# Replacements in a nanobody against a Methanocorpusculum STAS domain

The target is a STAS domain-containing protein from Methanocorpusculum.

Target sequence: MKISKTVTDSKLILELDGKLDTRSAPEFRRCAESSLDGISAITLNFAKLTYMSSVGLSIILTMKKKLGPAGTLHIINAHGLVREVFEISGFDDLLVKE

Starting nanobody, numbered sequentially along the chain like the target: QVQLQESGGGLVQPGGSLRLSCAASGSTFGVFIYGWYRQPPGKQREWVATISIFGIIDYADSVKGRFAISRDNAKNTVYLQMNDLKPEDTAVYYCNALKPGSDSWGQGTQVTVSS

Modelled complex:
Amino acid sequence: MKISKTVTDSKLILELDGKLDTRSAPEFRRCAESSLDGISAITLNFAKLTYMSSVGLSIILTMKKKLGPAGTLHIINAHGLVREVFEISGFDDLLVKE
Amino acid sequence: QVQLQESGGGLVQPGGSLRLSCAASGSTFGVFIYGWYRQPPGKQREWVATISIFGIIDYADSVKGRFAISRDNAKNTVYLQMNDLKPEDTAVYYCNALKPGSDSWGQGTQVTVSS
């Protein structure tokens, strides 16, 4: 899995390319952990993400909780099976309307 | 709904230890993440630690190595073991539980670290 990072002021944008599964989840977690200092808003761009496991969802929710009540996390361009994971789990409120 | 009740706060000297408990009741099936937050005097509520349903544990840098979050599934209880306490750890500590459709908070327990 390939991760592209952009930081502007307190905003973090991550683009995930490939699959977010048990094998790739540790890499994503480390990237998120190293990137959150000074961040108040996160955008996850899933345009190139083709698969996401429930472990991946747990990491995303943990990122959101780390920001605290005042922080924001949104997901853009979720599609196919990845979008279905959010809908089935009930966390589709994280998805920006596409 | 998930109901959360914190306990174990109190007054402790610097270097001391406390164990916070968070008893969860109600519809606890489907909770994805339990967390501890704290609100120091005059400051915003800040994240301390989380434990996910998959056992992923994370800590704020300021408490890493001193605090340990754990979970007892049989008791529906989440713990925060706080060691080597410092005056800056003084805060109201809140338990949090996140599941689909519900982001639940306890009422808090006061921890005061003072000589």

All structures and binding effects described here were predicted by computation, and none was measured.

Design 1. The replacement D58R changed a CDR2 aspartate that formed salt bridges with target Arg29 and Lys66, packed against target Thr62 and Lys66, and lay near the like charge of target Glu33. The design ranked worse than the parent sequence, the best one so far, and was dropped. It could not be placed on the target with confidence. Reversing the charge probably turned attraction to the basic residues into repulsion, outweighing any benefit from Glu33.

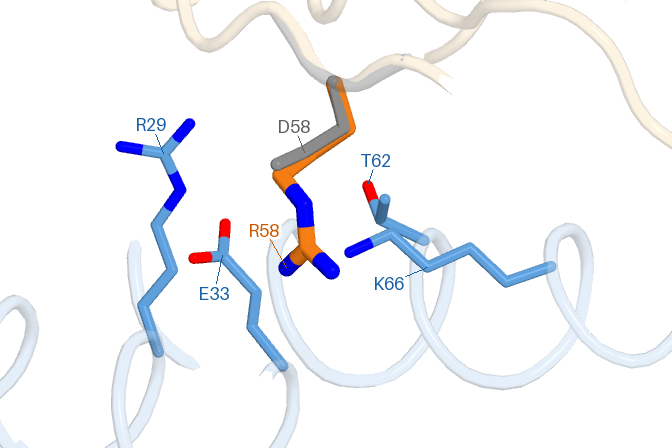
D58R overlaid on the parent's pose near target Arg29, Glu33, Thr62 and Lys66, with the old side chain gray, the new one orange and target residues blue. Throughout, dashed lines are the polar contacts of just the one model drawn; the text goes by what most predictions agree on, which may be fewer bonds.

Design 2. I56E and N96H were made together. Binder Ile56, in CDR2, only grazed target Arg29, Val55 and Ser58, while Asn96, in CDR3, hydrogen bonded to target Lys65. Predicted binding was weaker, and neither replacement was kept. No reliable pose emerged. Glutamate may have suited a partly nonpolar spot poorly, or histidine may have disrupted the hydrogen bond, but the effects could not be separated.

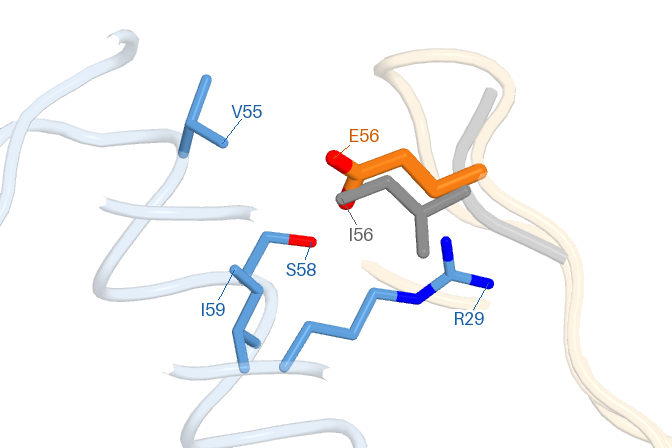
I56E overlaid on the parent's pose, with target Arg29, Val55, Ser58 and Ile59.

Design 3. L98A shortened a CDR3 leucine that rested against target Leu61 and Phe91. This was predicted to destabilize the complex, so leucine stayed. The binding geometry became uncertain. Alanine's methyl group was probably too small to cover these hydrophobic side chains and shield them from water.

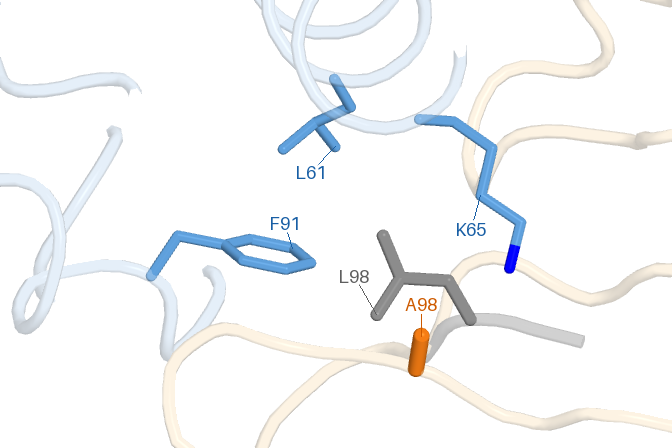
L98A with target Leu61, Lys65 and Phe91.

Design 4. This design combined F32G and D103S. Binder Phe32, in CDR1, packed against target Leu57, Leu61 and Phe91, and Asp103, in CDR3, formed a salt bridge with target Lys65. The pair was predicted to be deleterious and was discarded. There was no dependable model of the complex. Losing either the aromatic ring or the negative charge could have been responsible, as could losing both.

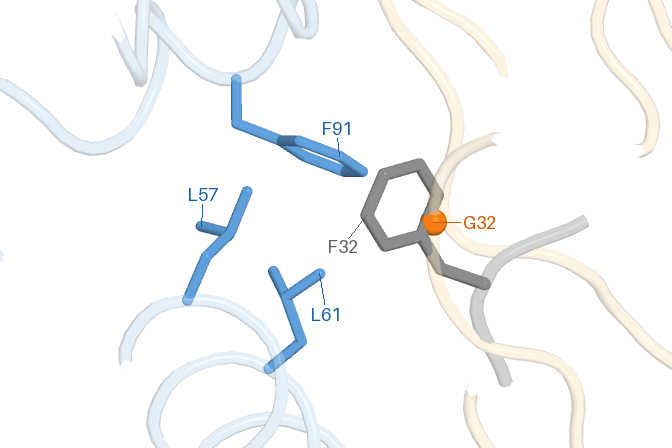
F32G with target Leu57, Leu61 and Phe91.

Design 5. I57M altered a CDR2 residue whose backbone hydrogen bonded to target Arg29. The replacement was predicted to be neutral, and the parent sequence was retained. Methionine made the same hydrogen bond. Because that contact used the main chain, swapping one nonpolar side chain for another presumably mattered little.

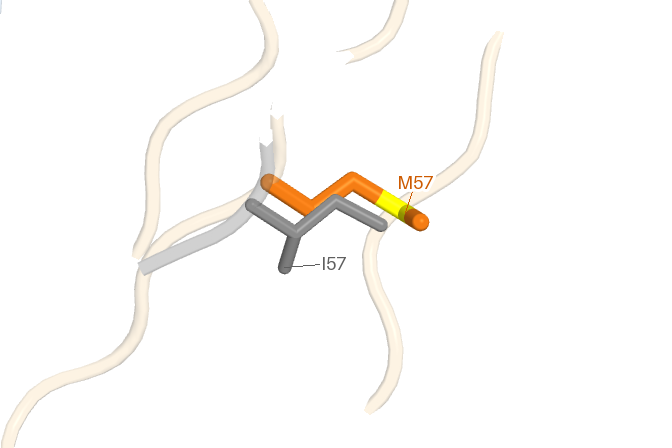
I57M, with no target residue near enough to be drawn.

Design 6. P100N replaced the CDR3 proline that lay against target Ser89, Gly90 and Phe91. The design ranked worse and was set aside. Its position on the target was unresolved. Proline offers a compact nonpolar ring and restricts the backbone, so a polar, more flexible asparagine may have cost both packing and loop shape.

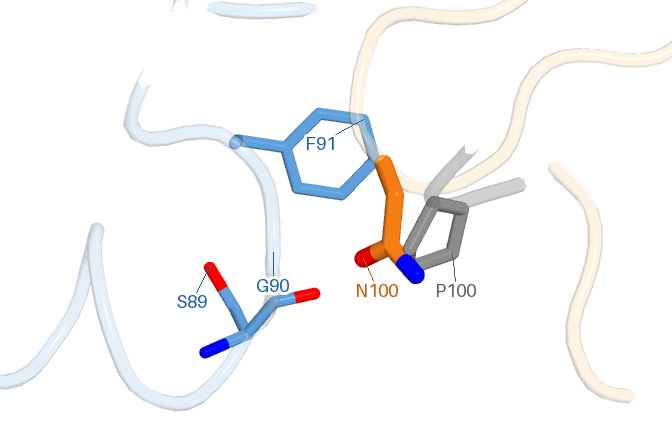
P100N overlaid on the parent's pose, with target Ser89, Gly90 and Phe91.

Design 7. I56V removed a methylene group from binder Ile56, which lightly touched target Arg29, Val55 and Ser58. Predicted binding weakened, and isoleucine was retained. The variant had no trustworthy pose. Valine's shorter reach may have mattered, although such marginal contacts did not readily explain the loss.

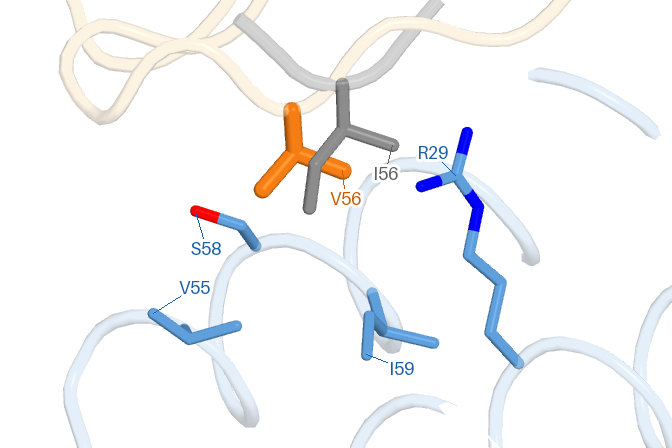
I56V with target Arg29, Val55, Ser58 and Ile59.

Design 8. F29S and S52D were introduced together. Binder Phe29, in CDR1, had no consistent target contact, and Ser52, in CDR2, only brushed target Ser58. The design ranked far better and became the parent sequence, carrying both replacements forward. Asp52 now hydrogen bonded to target Ser58, while Ser29 also lacked a steady contact. A carboxylate is a good acceptor for a serine hydroxyl, which made the new bond a plausible contributor. However, neither replacement was tested alone, and an indirect effect of Ser29 on CDR1 remained possible.

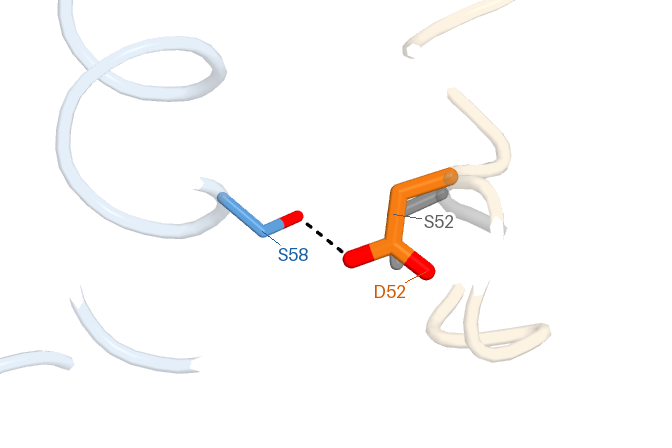
S52D with target Ser58.

Design 9. G101K added a side chain at a CDR3 position that had scarcely touched target Gly90. The replacement was predicted to be beneficial and joined the parent sequence. Lys101 packed against target Gly90 and formed a salt bridge with target Asp92. Its long side chain apparently brought a positive charge to an acidic patch that glycine could not reach.

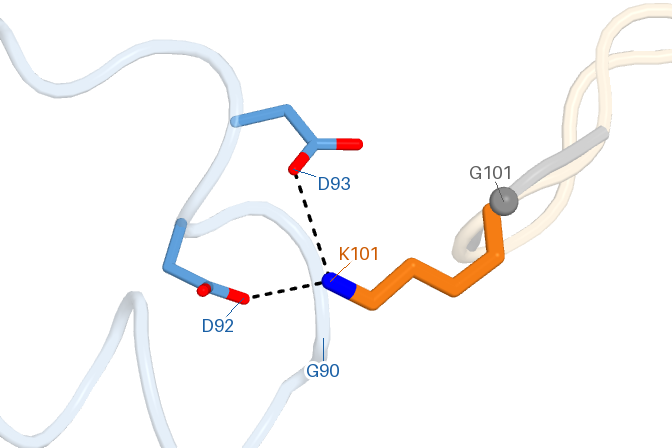
G101K with target Gly90, Asp92 and Asp93.

Design 10. D103Y put an aromatic ring in place of the binder aspartate paired with target Lys65. Predicted binding was far weaker, and the replacement was rejected. No convincing pose was obtained. Neutral tyrosine could not form the salt bridge, and its bulk may have added to the cost.

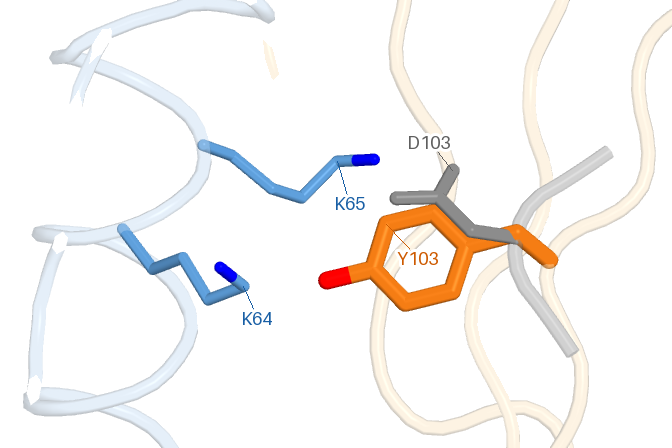
D103Y with target Lys64 and Lys65.

Design 11. D103E lengthened the same binder aspartate, the partner of target Lys65, while preserving its charge. This design ranked worse, so Asp103 stayed. Glutamate still formed the salt bridge, and the contacts alone therefore did not explain the decline. Together with the tyrosine result, it suggested that both charge and size mattered, perhaps because the shorter aspartate held its carboxylate in place with less flexibility.

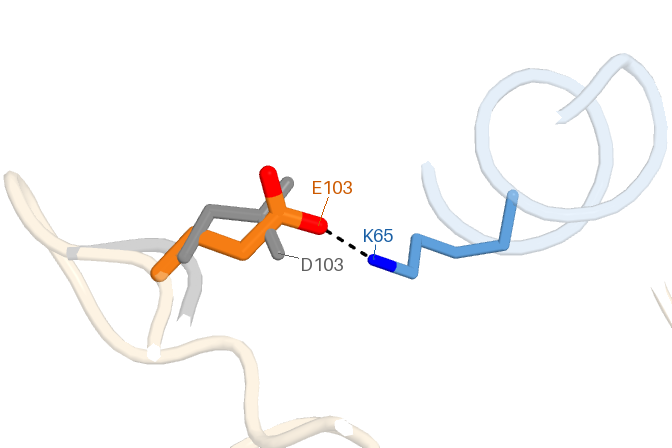
D103E with target Lys65.

Design 12. D58T changed binder Asp58, which in the current parent sequence packed against target Lys66, formed a salt bridge with it and remained close to target Glu33. The replacement was predicted to destabilize the complex and was not adopted. Thr58 made only glancing contact with target Glu33 and Thr62, and the Lys66 interaction was gone. As with arginine in design 1, losing the attraction to lysine seemed to cost more than relieving the nearby repulsion gained.

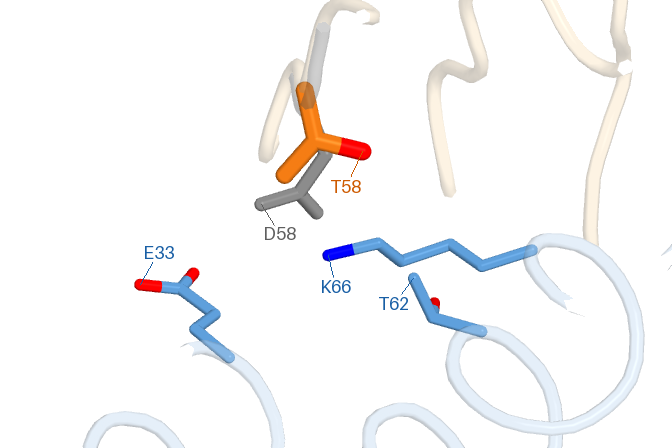
D58T with target Glu33, Thr62 and Lys66.

Design 13. I56L substituted an isomer for binder Ile56, which by now just grazed target Arg29. Predicted binding was essentially unchanged, and the parent sequence stood. Leucine made the same faint contact. Given the earlier valine result, this position may have depended more on side-chain size than on branching, though the contacts offered little evidence.

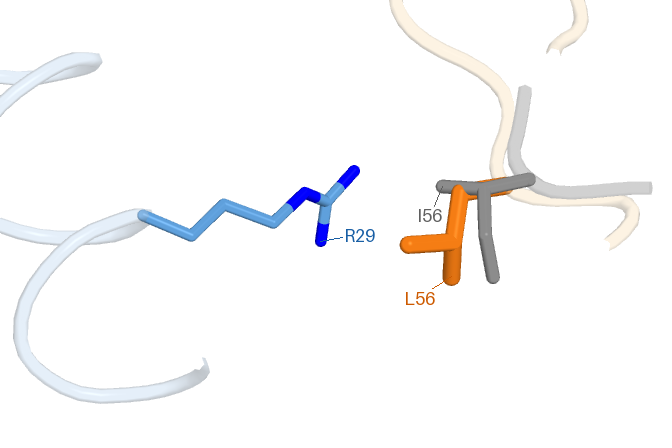
I56L with target Arg29.

Design 14. F32W enlarged the CDR1 ring that packed against target Leu57, Leu61 and Phe91. This was predicted to stabilize the complex, and the design became the parent sequence. Trp32 kept those contacts and also reached target Ser54 and Ser58. The broader indole ring probably covered more of the helix surface while preserving the hydrophobic packing. That reading was consistent with design 4, although glycine had not been tested alone.

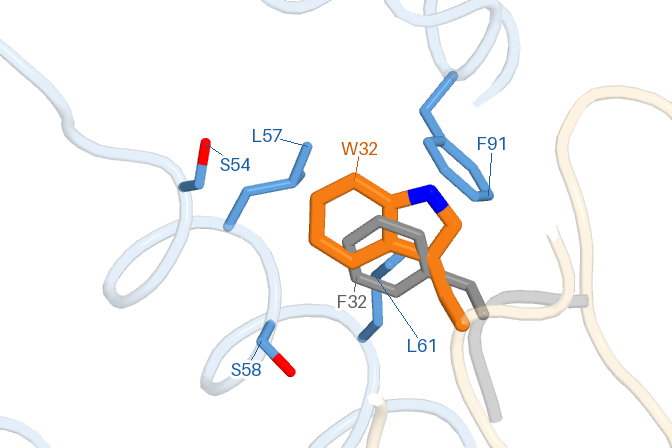
F32W with target Ser54, Leu57, Ser58, Leu61 and Phe91.

Design 15. T50S removed a methyl group from a CDR2 threonine in slight contact with target Thr62 and Lys65. The design ranked about level with the parent sequence and was not carried forward. Ser50 still brushed target Thr62 but no longer touched Lys65, suggesting that the methyl group had contributed little.

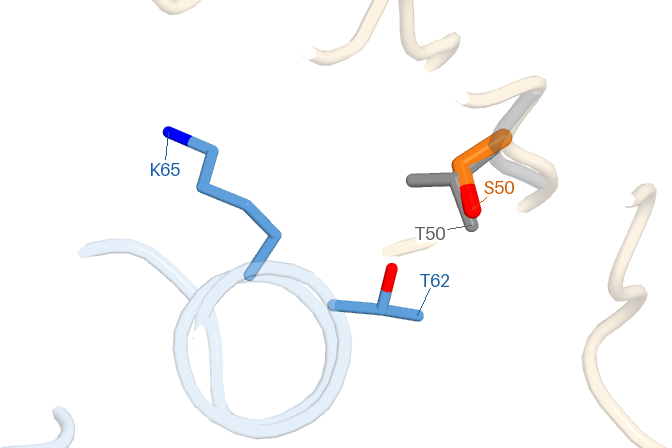
T50S with target Thr62 and Lys65.

Design 16. I33W enlarged a CDR1 isoleucine that sat against target Leu61, Thr62 and Lys65. The replacement was predicted to be strongly deleterious, so isoleucine remained. The complex could not be modelled with confidence. Isoleucine was already packed against the helix, and there was probably no room for an indole, unlike at neighbouring binder position 32.

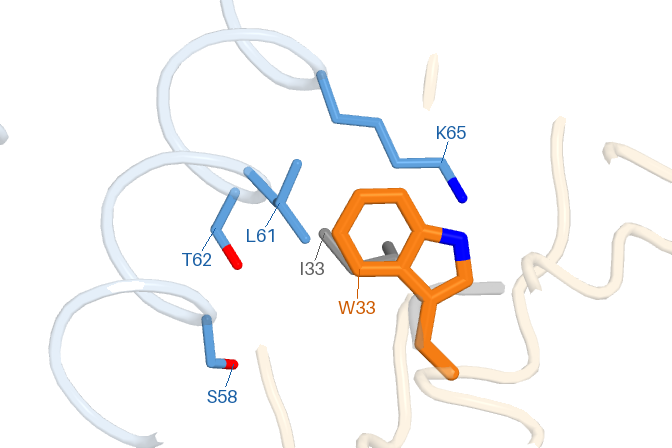
I33W with target Ser58, Leu61, Thr62 and Lys65.

The best overall was design 14, which carried F29S, F32W, S52D and G101K. It ranked far better than the starting nanobody, and its interface was predicted with confidence.

Final sequence: QVQLQESGGGLVQPGGSLRLSCAASGSTSGVWIYGWYRQPPGKQREWVATIDIFGIIDYADSVKGRFAISRDNAKNTVYLQMNDLKPEDTAVYYCNALKPKSDSWGQGTQVTVSS

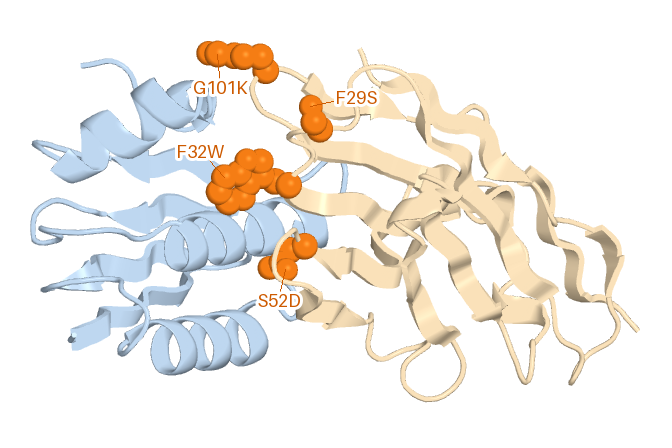
The whole final complex, with the target pale blue, the binder pale orange and side chains that differ from the start shown as orange spheres.

Against this target, the predictions favored well-fitted nonpolar side chains over the surface formed by target Leu57, Leu61 and Phe91 and its neighbours. On the binder, that meant a large aromatic at position 32, isoleucine at 33, leucine at 98 and proline at 100. Binder Phe54 and framework residues Tyr37, Arg45, Trp47 and Trp105 also contacted the target in the final model, but were never varied.

Around that surface, the predictions favored complementary charges and hydrogen bonds: binder Asp58 for target Lys66, Asp103 for target Lys65, and Lys101 for target Asp92. Binder Asn96 hydrogen bonded to target Lys65 and Asp52 to target Ser58, although neither contribution was isolated. Conservative replacements were tolerated at binder positions 50 and 57, as was leucine at 56. The changes to avoid, by these predictions, were removing the negative charge at binder position 58 or 103, lengthening Asp103, shrinking Leu98 or Ile56, exchanging Pro100 for asparagine, and putting a bulky ring at position 33.